# Fitting a nanobody to SpiA, one side chain at a time

The starting design is a nanobody that lies across the helices and N-terminal tail of SpiA, the sakacin P immunity protein of Lactobacillaceae. All structures and binding effects here are computed, not measured.

SpiA sequence: MKWYSGGSERSEQAIITIKALLTDLQDASKGPALQTVLTTYQAELESKKASVPLILSRLNLAIANALQEDGLTLSAAQSEQVKAITALSNIRYGY

Starting nanobody: QVQLVESGGGLVQAGGSLRLSCAASGIVDRIASVAWYRQDPGKQRALVARILVFGGIFYDDSVKGRFTISRDNAKNTVHLQMNSLKPEDTAVYYCNALLKYSTDQYWGQGTQVTVSS

The two are predicted to dock like this:
Amino acid sequence: MKWYSGGSERSEQAIITIKALLTDLQDASKGPALQTVLTTYQAELESKKASVPLILSRLNLAIANALQEDGLTLSAAQSEQVKAITALSNIRYGY
Amino acid sequence: QVQLVESGGGLVQAGGSLRLSCAASGIVDRIASVAWYRQDPGKQRALVARILVFGGIFYDDSVKGRFTISRDNAKNTVHLQMNSLKPEDTAVYYCNALLKYSTDQYWGQGTQVTVSS
């Protein structure tokens, strides 16, 4: 038996990391604006209709705004998951 | 469906070590995330550590440097190595799995960790 072996692409990594963060936020009933942003952008990434780097760039700004709106202090693990999402928008193509 | 079975909990003296295991069975090829949560009496479960299918690993600050999450793909098992244990680490520890193509999540029954001073 093997674990799922995919998920190396930028959009798949973003989707999986968003799902993990959403699950933790929903279980704790915290961060309503952040949850909305994450849900919206997960759906946009899954649609595959727009440029992934553009979606991720918009997501990074939306996360920052949502954190301010919620007044939310993330745990260390949650903060690292947000940083992992943000880092995906900074990957340079082929260089 | 996925079933999760935790093992490795128990009583240990402060400064000691335990190794928790989460064995997964069923449709495990769709697992995208495995995590360990802890639950204190009267509180909601809190994330301790998470490993993502593509290798991303995340820790709560209180366990960073002391706990290590890892996976054994051959055995479909995720481990939490717990070193330098403190009385504050006493809790019920739960394994959680998320699937790639579903909103479903799966939980084990939990394993008690008790750290005596």

Numbering runs sequentially along each chain, not by an antibody scheme. Target residues are labelled SpiA, and all others belong to the nanobody.

Of the binding loops, CDR1 meets the tail, with Ile31 against SpiA Trp3. CDR2 lays Leu52, Phe54 and Phe58 on the helices, and CDR3 hydrogen-bonds to SpiA Lys19. The framework joins in, with Arg45 forming a salt bridge to SpiA Asp27.

## CDR3 beside SpiA Glu12

What does Lys100 to Gln do?

Prediction: The mutation is predicted to be harmless but no help, so lysine stays. Its salt bridge to SpiA Glu12 becomes a hydrogen bond, and its backbone bond to SpiA Lys19 goes. Gln100 adds contact with SpiA Ile16 and Tyr101 bonds to SpiA Glu12, which may compensate.

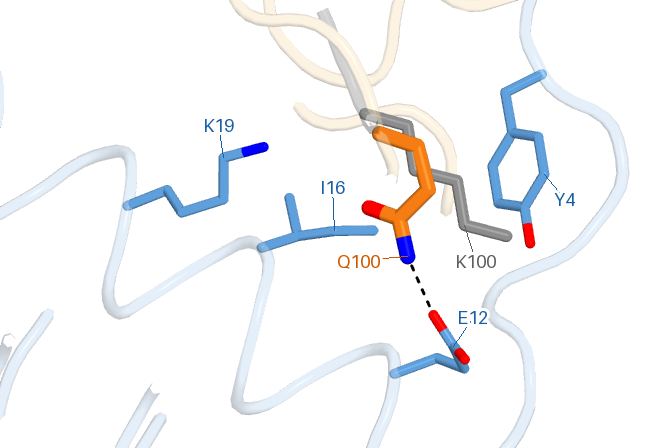
Lys100 (gray) to Gln (orange), with SpiA Tyr4, Glu12, Ile16 and Lys19 in blue. Here and below, any dashes link polar atoms that lie close in one sampled model; the discussion ignores those that don't recur across predictions.

## CDR2 along the helices

How does Tyr59 to Ser fare?

Prediction: Predicted binding is essentially unchanged, and tyrosine is kept. Either residue only grazes SpiA Ala76 and Ala77. The nanobody shifts, giving Lys64 a salt bridge to SpiA Glu80 while Ile31 and Val34 leave SpiA Trp3, perhaps an even trade.

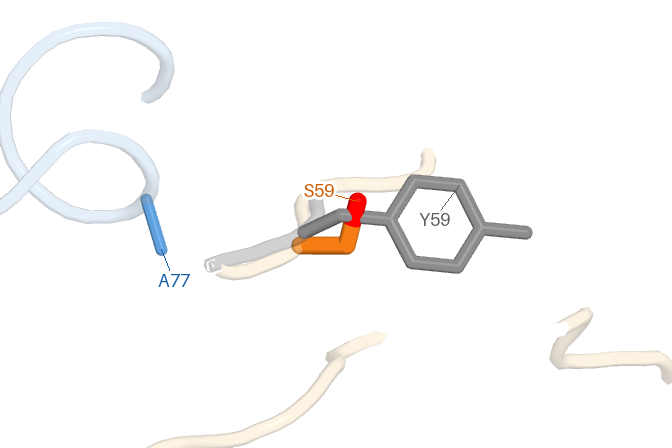
Tyr59 to Ser, beside SpiA Ala77.

What about Phe54 to Asn?

Prediction: Predicted affinity falls sharply, and the mutation is dropped. The phenyl ring rests on SpiA Gln13 and Ile16, a surface that a small polar amide probably covers poorly. The mutant cannot be placed reliably, so its contacts are unknown.

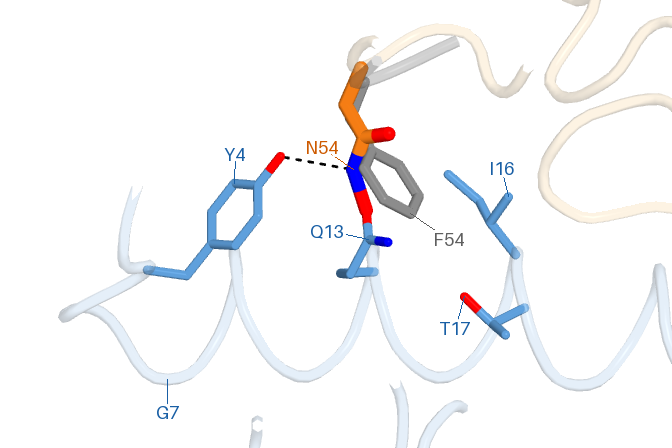
Phe54 to Asn, with SpiA Tyr4, Gly7, Gln13, Ile16 and Thr17.

Next door, what comes of Val53 to Thr?

Prediction: Predicted affinity holds about level, leaving the working design as it is. Valine leans on SpiA Tyr4, whereas threonine, similarly branched but more polar, just brushes SpiA Ile16. Valine's contact seems dispensable.

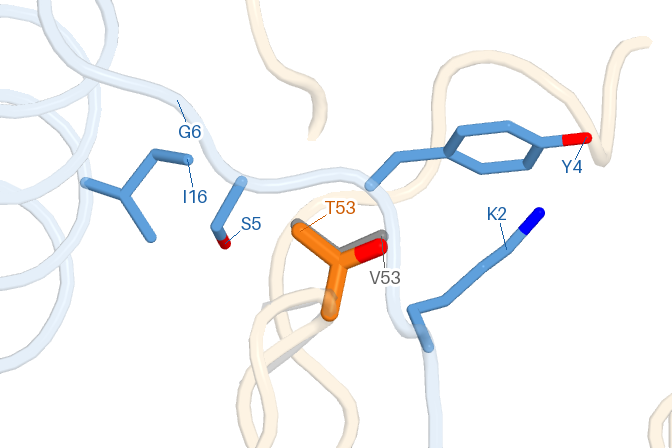
Val53 to Thr, among SpiA Lys2, Tyr4, Ser5, Gly6 and Ile16.

And Val53 to Ser?

Prediction: The modelled interface improves, and Ser53 enters the working design. Like threonine, serine gives up SpiA Tyr4 and skims SpiA Ile16. Elsewhere, Leu98 gains contact with SpiA Lys19 and Gln105 with SpiA Thr23, while losses include Arg45's salt bridge. Since threonine also has a hydroxyl, serine's smaller, unbranched shape may make the difference.

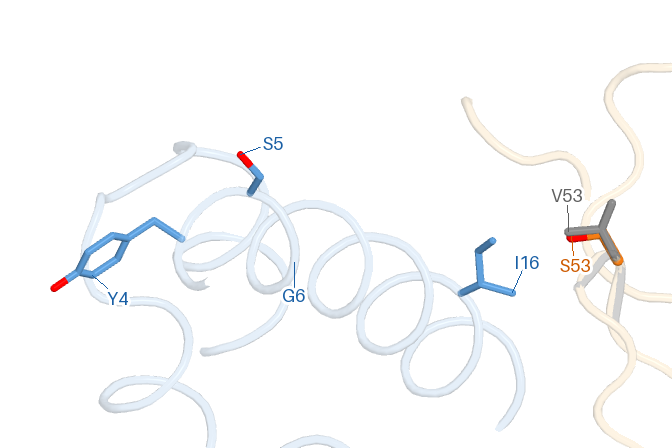
Val53 to Ser, with SpiA Tyr4, Ser5, Gly6 and Ile16.

## The edge of CDR1

What follows from Val28 to Thr?

Prediction: Predicted affinity rises, so Thr28 is carried forward. Val28 touches SpiA Met1 in the starting design, but by now neither it nor threonine has a lasting target contact. The effect looks indirect: Ile31 gains a backbone hydrogen bond with SpiA Lys2, Tyr37 meets SpiA Asp24, and Arg45 recovers its salt bridge.

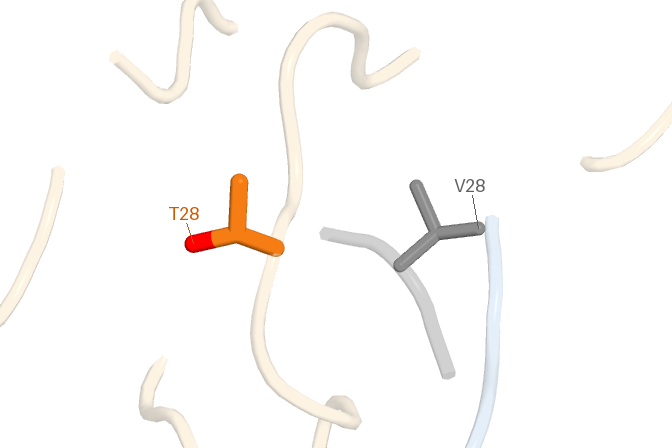
Val28 to Thr, with the earlier nanobody overlaid on the new pose.

## Large side chains in CDR2

How does the design respond to Phe54 to Leu?

Prediction: Predicted binding is greatly reduced, and phenylalanine stays. Leucine still reaches SpiA Gln13 and Ile16 but misses SpiA Gly7, which the ring touches in the working design. Ile31 also loses its new backbone bond. Together with the asparagine result, this suggests the site needs a broad, flat ring, beyond simple hydrophobicity.

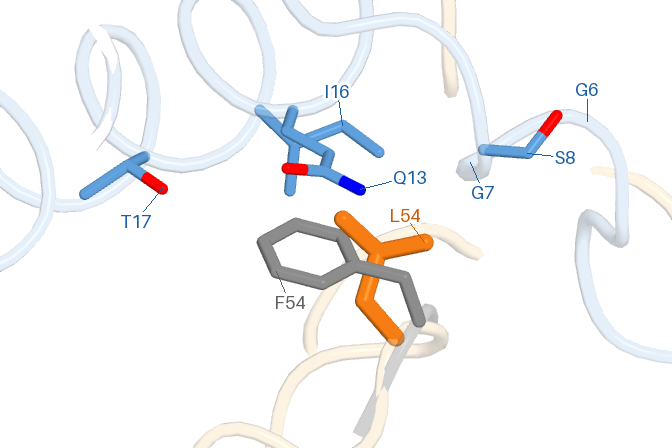
Phe54 to Leu, with SpiA Gly6, Gly7, Ser8, Gln13, Ile16 and Thr17.

What happens with Arg50 to Phe?

Prediction: The modelled interface deteriorates badly, so arginine remains. It lies against SpiA Ala20 and hydrogen-bonds to that residue's backbone and to SpiA Gln81. Phenylalanine's ring cannot donate such bonds and finds no stable partner. The nanobody docks differently, suggesting that Arg50 helps set its orientation.

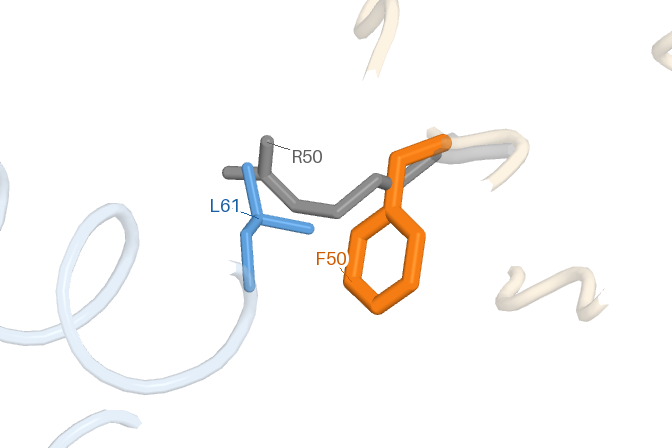
Arg50 to Phe, with the earlier nanobody overlaid on the new pose and SpiA Leu61 drawn.

## Around the CDR3 loop

What is the effect of Thr103 to Asn?

Prediction: This mutation is predicted to be helpful and joins the working design. Threonine has no consistent partner, but asparagine hydrogen-bonds to SpiA Gln42, plausibly because its amide reaches farther. Gln105 also settles back onto SpiA Thr23.

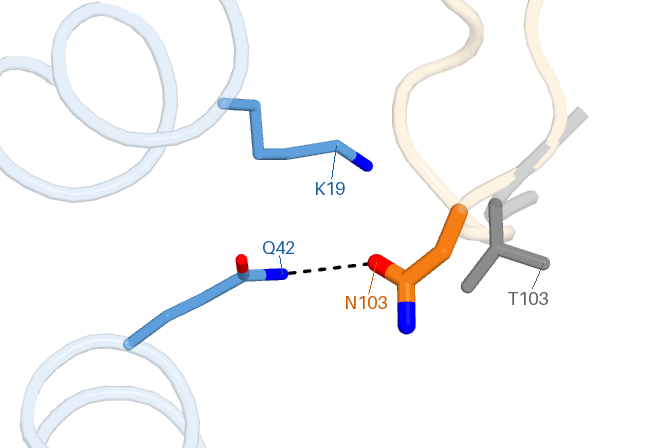
Thr103 to Asn, with SpiA Lys19 and Gln42.

Where does Leu99 to Phe lead?

Prediction: Predicted binding is about the same, and leucine is retained. Both residues bond to SpiA Lys19 through the backbone, so the ring adds no contact. Lys100 loses its salt bridge to SpiA Glu12, again at little apparent cost.

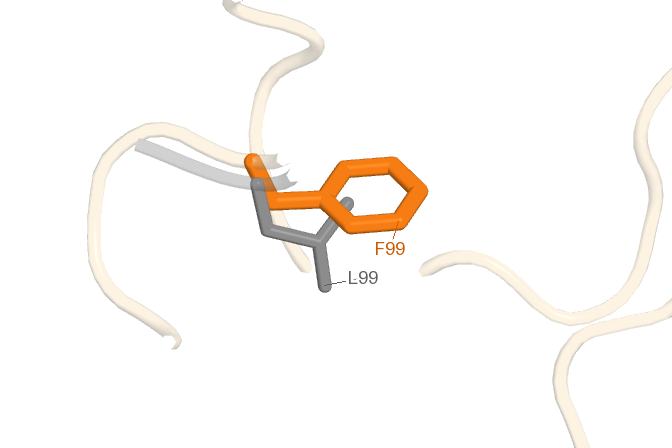
Leu99 to Phe, with no SpiA residue near enough to draw.

How about Asn96 to Lys?

Prediction: Predicted affinity decreases, and the design is set aside. Asparagine hardly reaches SpiA Thr23, whereas lysine hydrogen-bonds to it and forms a salt bridge with SpiA Asp27. Arg50 also pairs with SpiA Asp24. However, Arg45 loses its bridge to SpiA Asp27, and Gln44 lets go of SpiA Ala28. The new charge may displace framework contacts worth more than it adds.

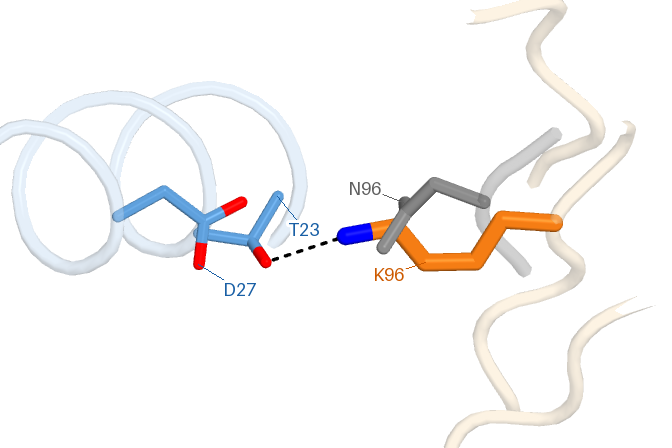
Asn96 to Lys, with SpiA Thr23 and Asp27.

## CDR1 on the N-terminal tail

What does Ile31 to Ala bring?

Prediction: The change is predicted to be harmful, so isoleucine stays. Ile31 nestles against SpiA Met1, Lys2 and Trp3, and pairs backbone to backbone with SpiA Lys2 and Tyr4. Alanine holds none of these reliably. The larger side chain probably steadies the tail so that the backbone bonds can form.

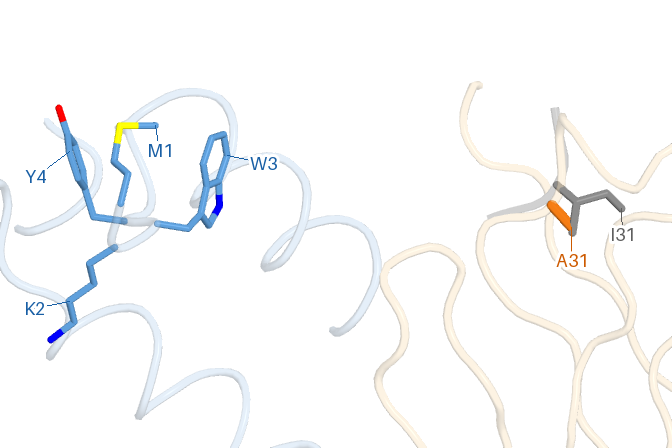
Ile31 to Ala, with SpiA Met1, Lys2, Trp3 and Tyr4.

## CDR3 beside SpiA Lys19

How does Leu99 to Ile turn out?

Prediction: Predicted affinity falls steeply, and leucine keeps its place. Residues 99 and 100 both lose their backbone hydrogen bonds to SpiA Lys19. Unlike leucine or phenylalanine, isoleucine branches right beside the backbone, which may bend the loop out of position.

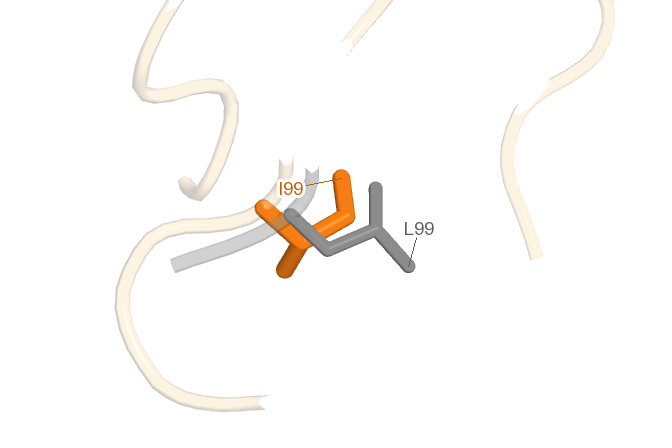
Leu99 to Ile, with no SpiA residue close enough to show.

## The CDR2 face

What results from Tyr59 to Phe?

Prediction: The modelled interface is about as good as before, and the working design keeps tyrosine. Without the hydroxyl, the ring still only skirts SpiA Ala77. Cys22 and Val34 pick up contact with SpiA Met1, to no evident benefit.

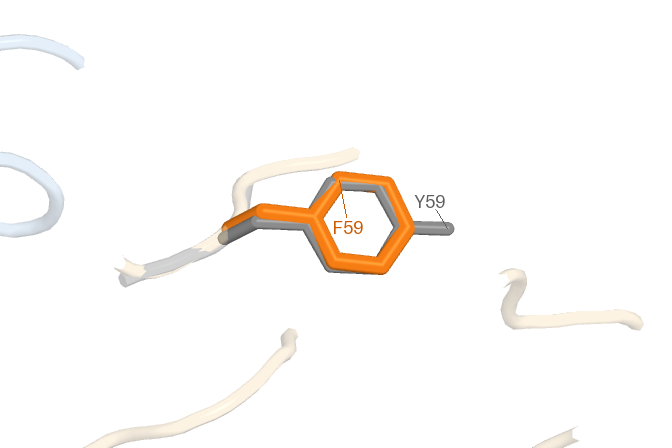
Close-up of Tyr59 to Phe, with no SpiA residue in drawing range.

What does Leu52 to Ala do?

Prediction: Predicted binding is much reduced, so leucine stays. It covers SpiA Ile16 and Thr17, while alanine scarcely reaches the former. Arg50 also loses its bond to the SpiA Ala20 backbone, so the gap probably disturbs neighbouring contacts too.

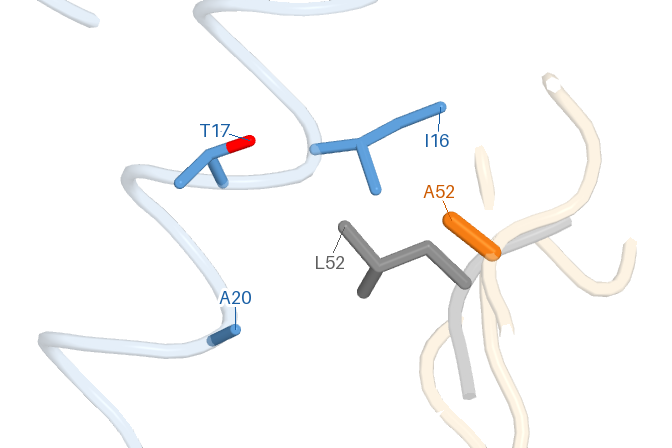
Leu52 to Ala, with SpiA Ile16, Thr17 and Ala20.

And how does Phe58 to Pro fare?

Prediction: Predicted affinity decreases, and proline is not adopted. It keeps contact with SpiA Glu80 and Gln81 but swaps SpiA Ala84 for SpiA Ala77. Leu52 comes off its helix and Arg50 loses its bond to SpiA Ala20, perhaps because proline's rigid backbone distorts CDR2.

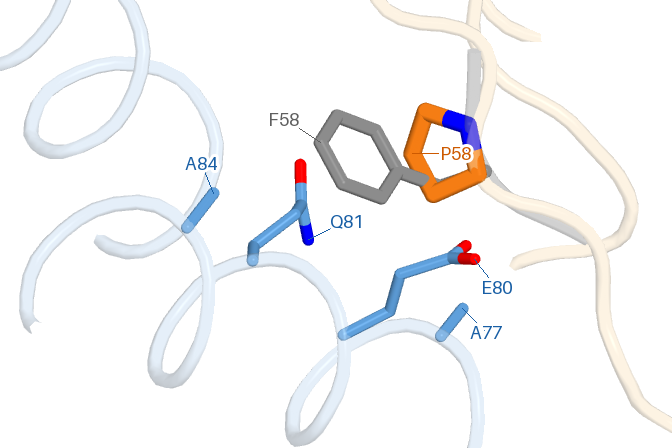
Phe58 to Pro, with SpiA Ala77, Glu80, Gln81 and Ala84.

## The whole interface

The best design combines Val28 to Thr, Val53 to Ser and Thr103 to Asn, and its predicted binding is greatly improved over the start. The complex is modelled with confidence, and Ser53 now rests against SpiA Trp3 and Tyr4.

Final nanobody: QVQLVESGGGLVQAGGSLRLSCAASGITDRIASVAWYRQDPGKQRALVARILSFGGIFYDDSVKGRFTISRDNAKNTVHLQMNSLKPEDTAVYYCNALLKYSNDQYWGQGTQVTVSS

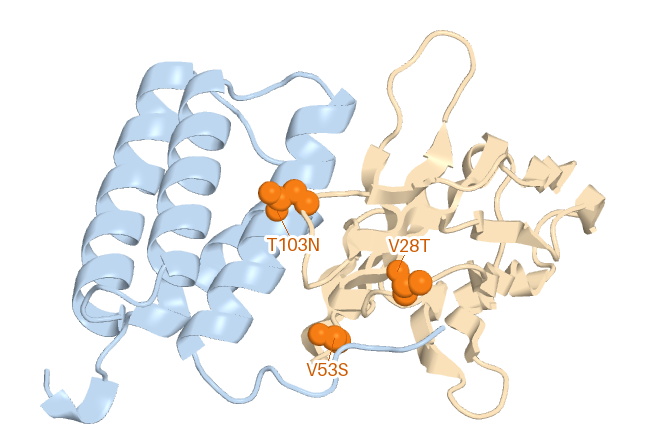
The final complex, with SpiA pale blue, the nanobody pale orange and the mutated side chains as orange spheres.

The predictions favor a binder with substantial hydrophobic side chains: Ile31 on the SpiA tail, Leu52 and an aromatic Phe54 around SpiA Ile16, and Phe58 by SpiA Gln81. They also favor well-placed hydrogen bonds, from Arg50 to SpiA Ala20 and Gln81, and between the CDR3 backbone and SpiA Lys19. Around that core, they prefer small polar residues: Thr28, Ser53, and Asn103 reaching SpiA Gln42.

Positions 59 and 100 tolerate the mutations tried. The models argue against shrinking the hydrophobic anchors, trading Arg50 for a nonpolar ring, putting proline at 58 or isoleucine at 99, and adding a positive charge at 96 that may compete with Arg45.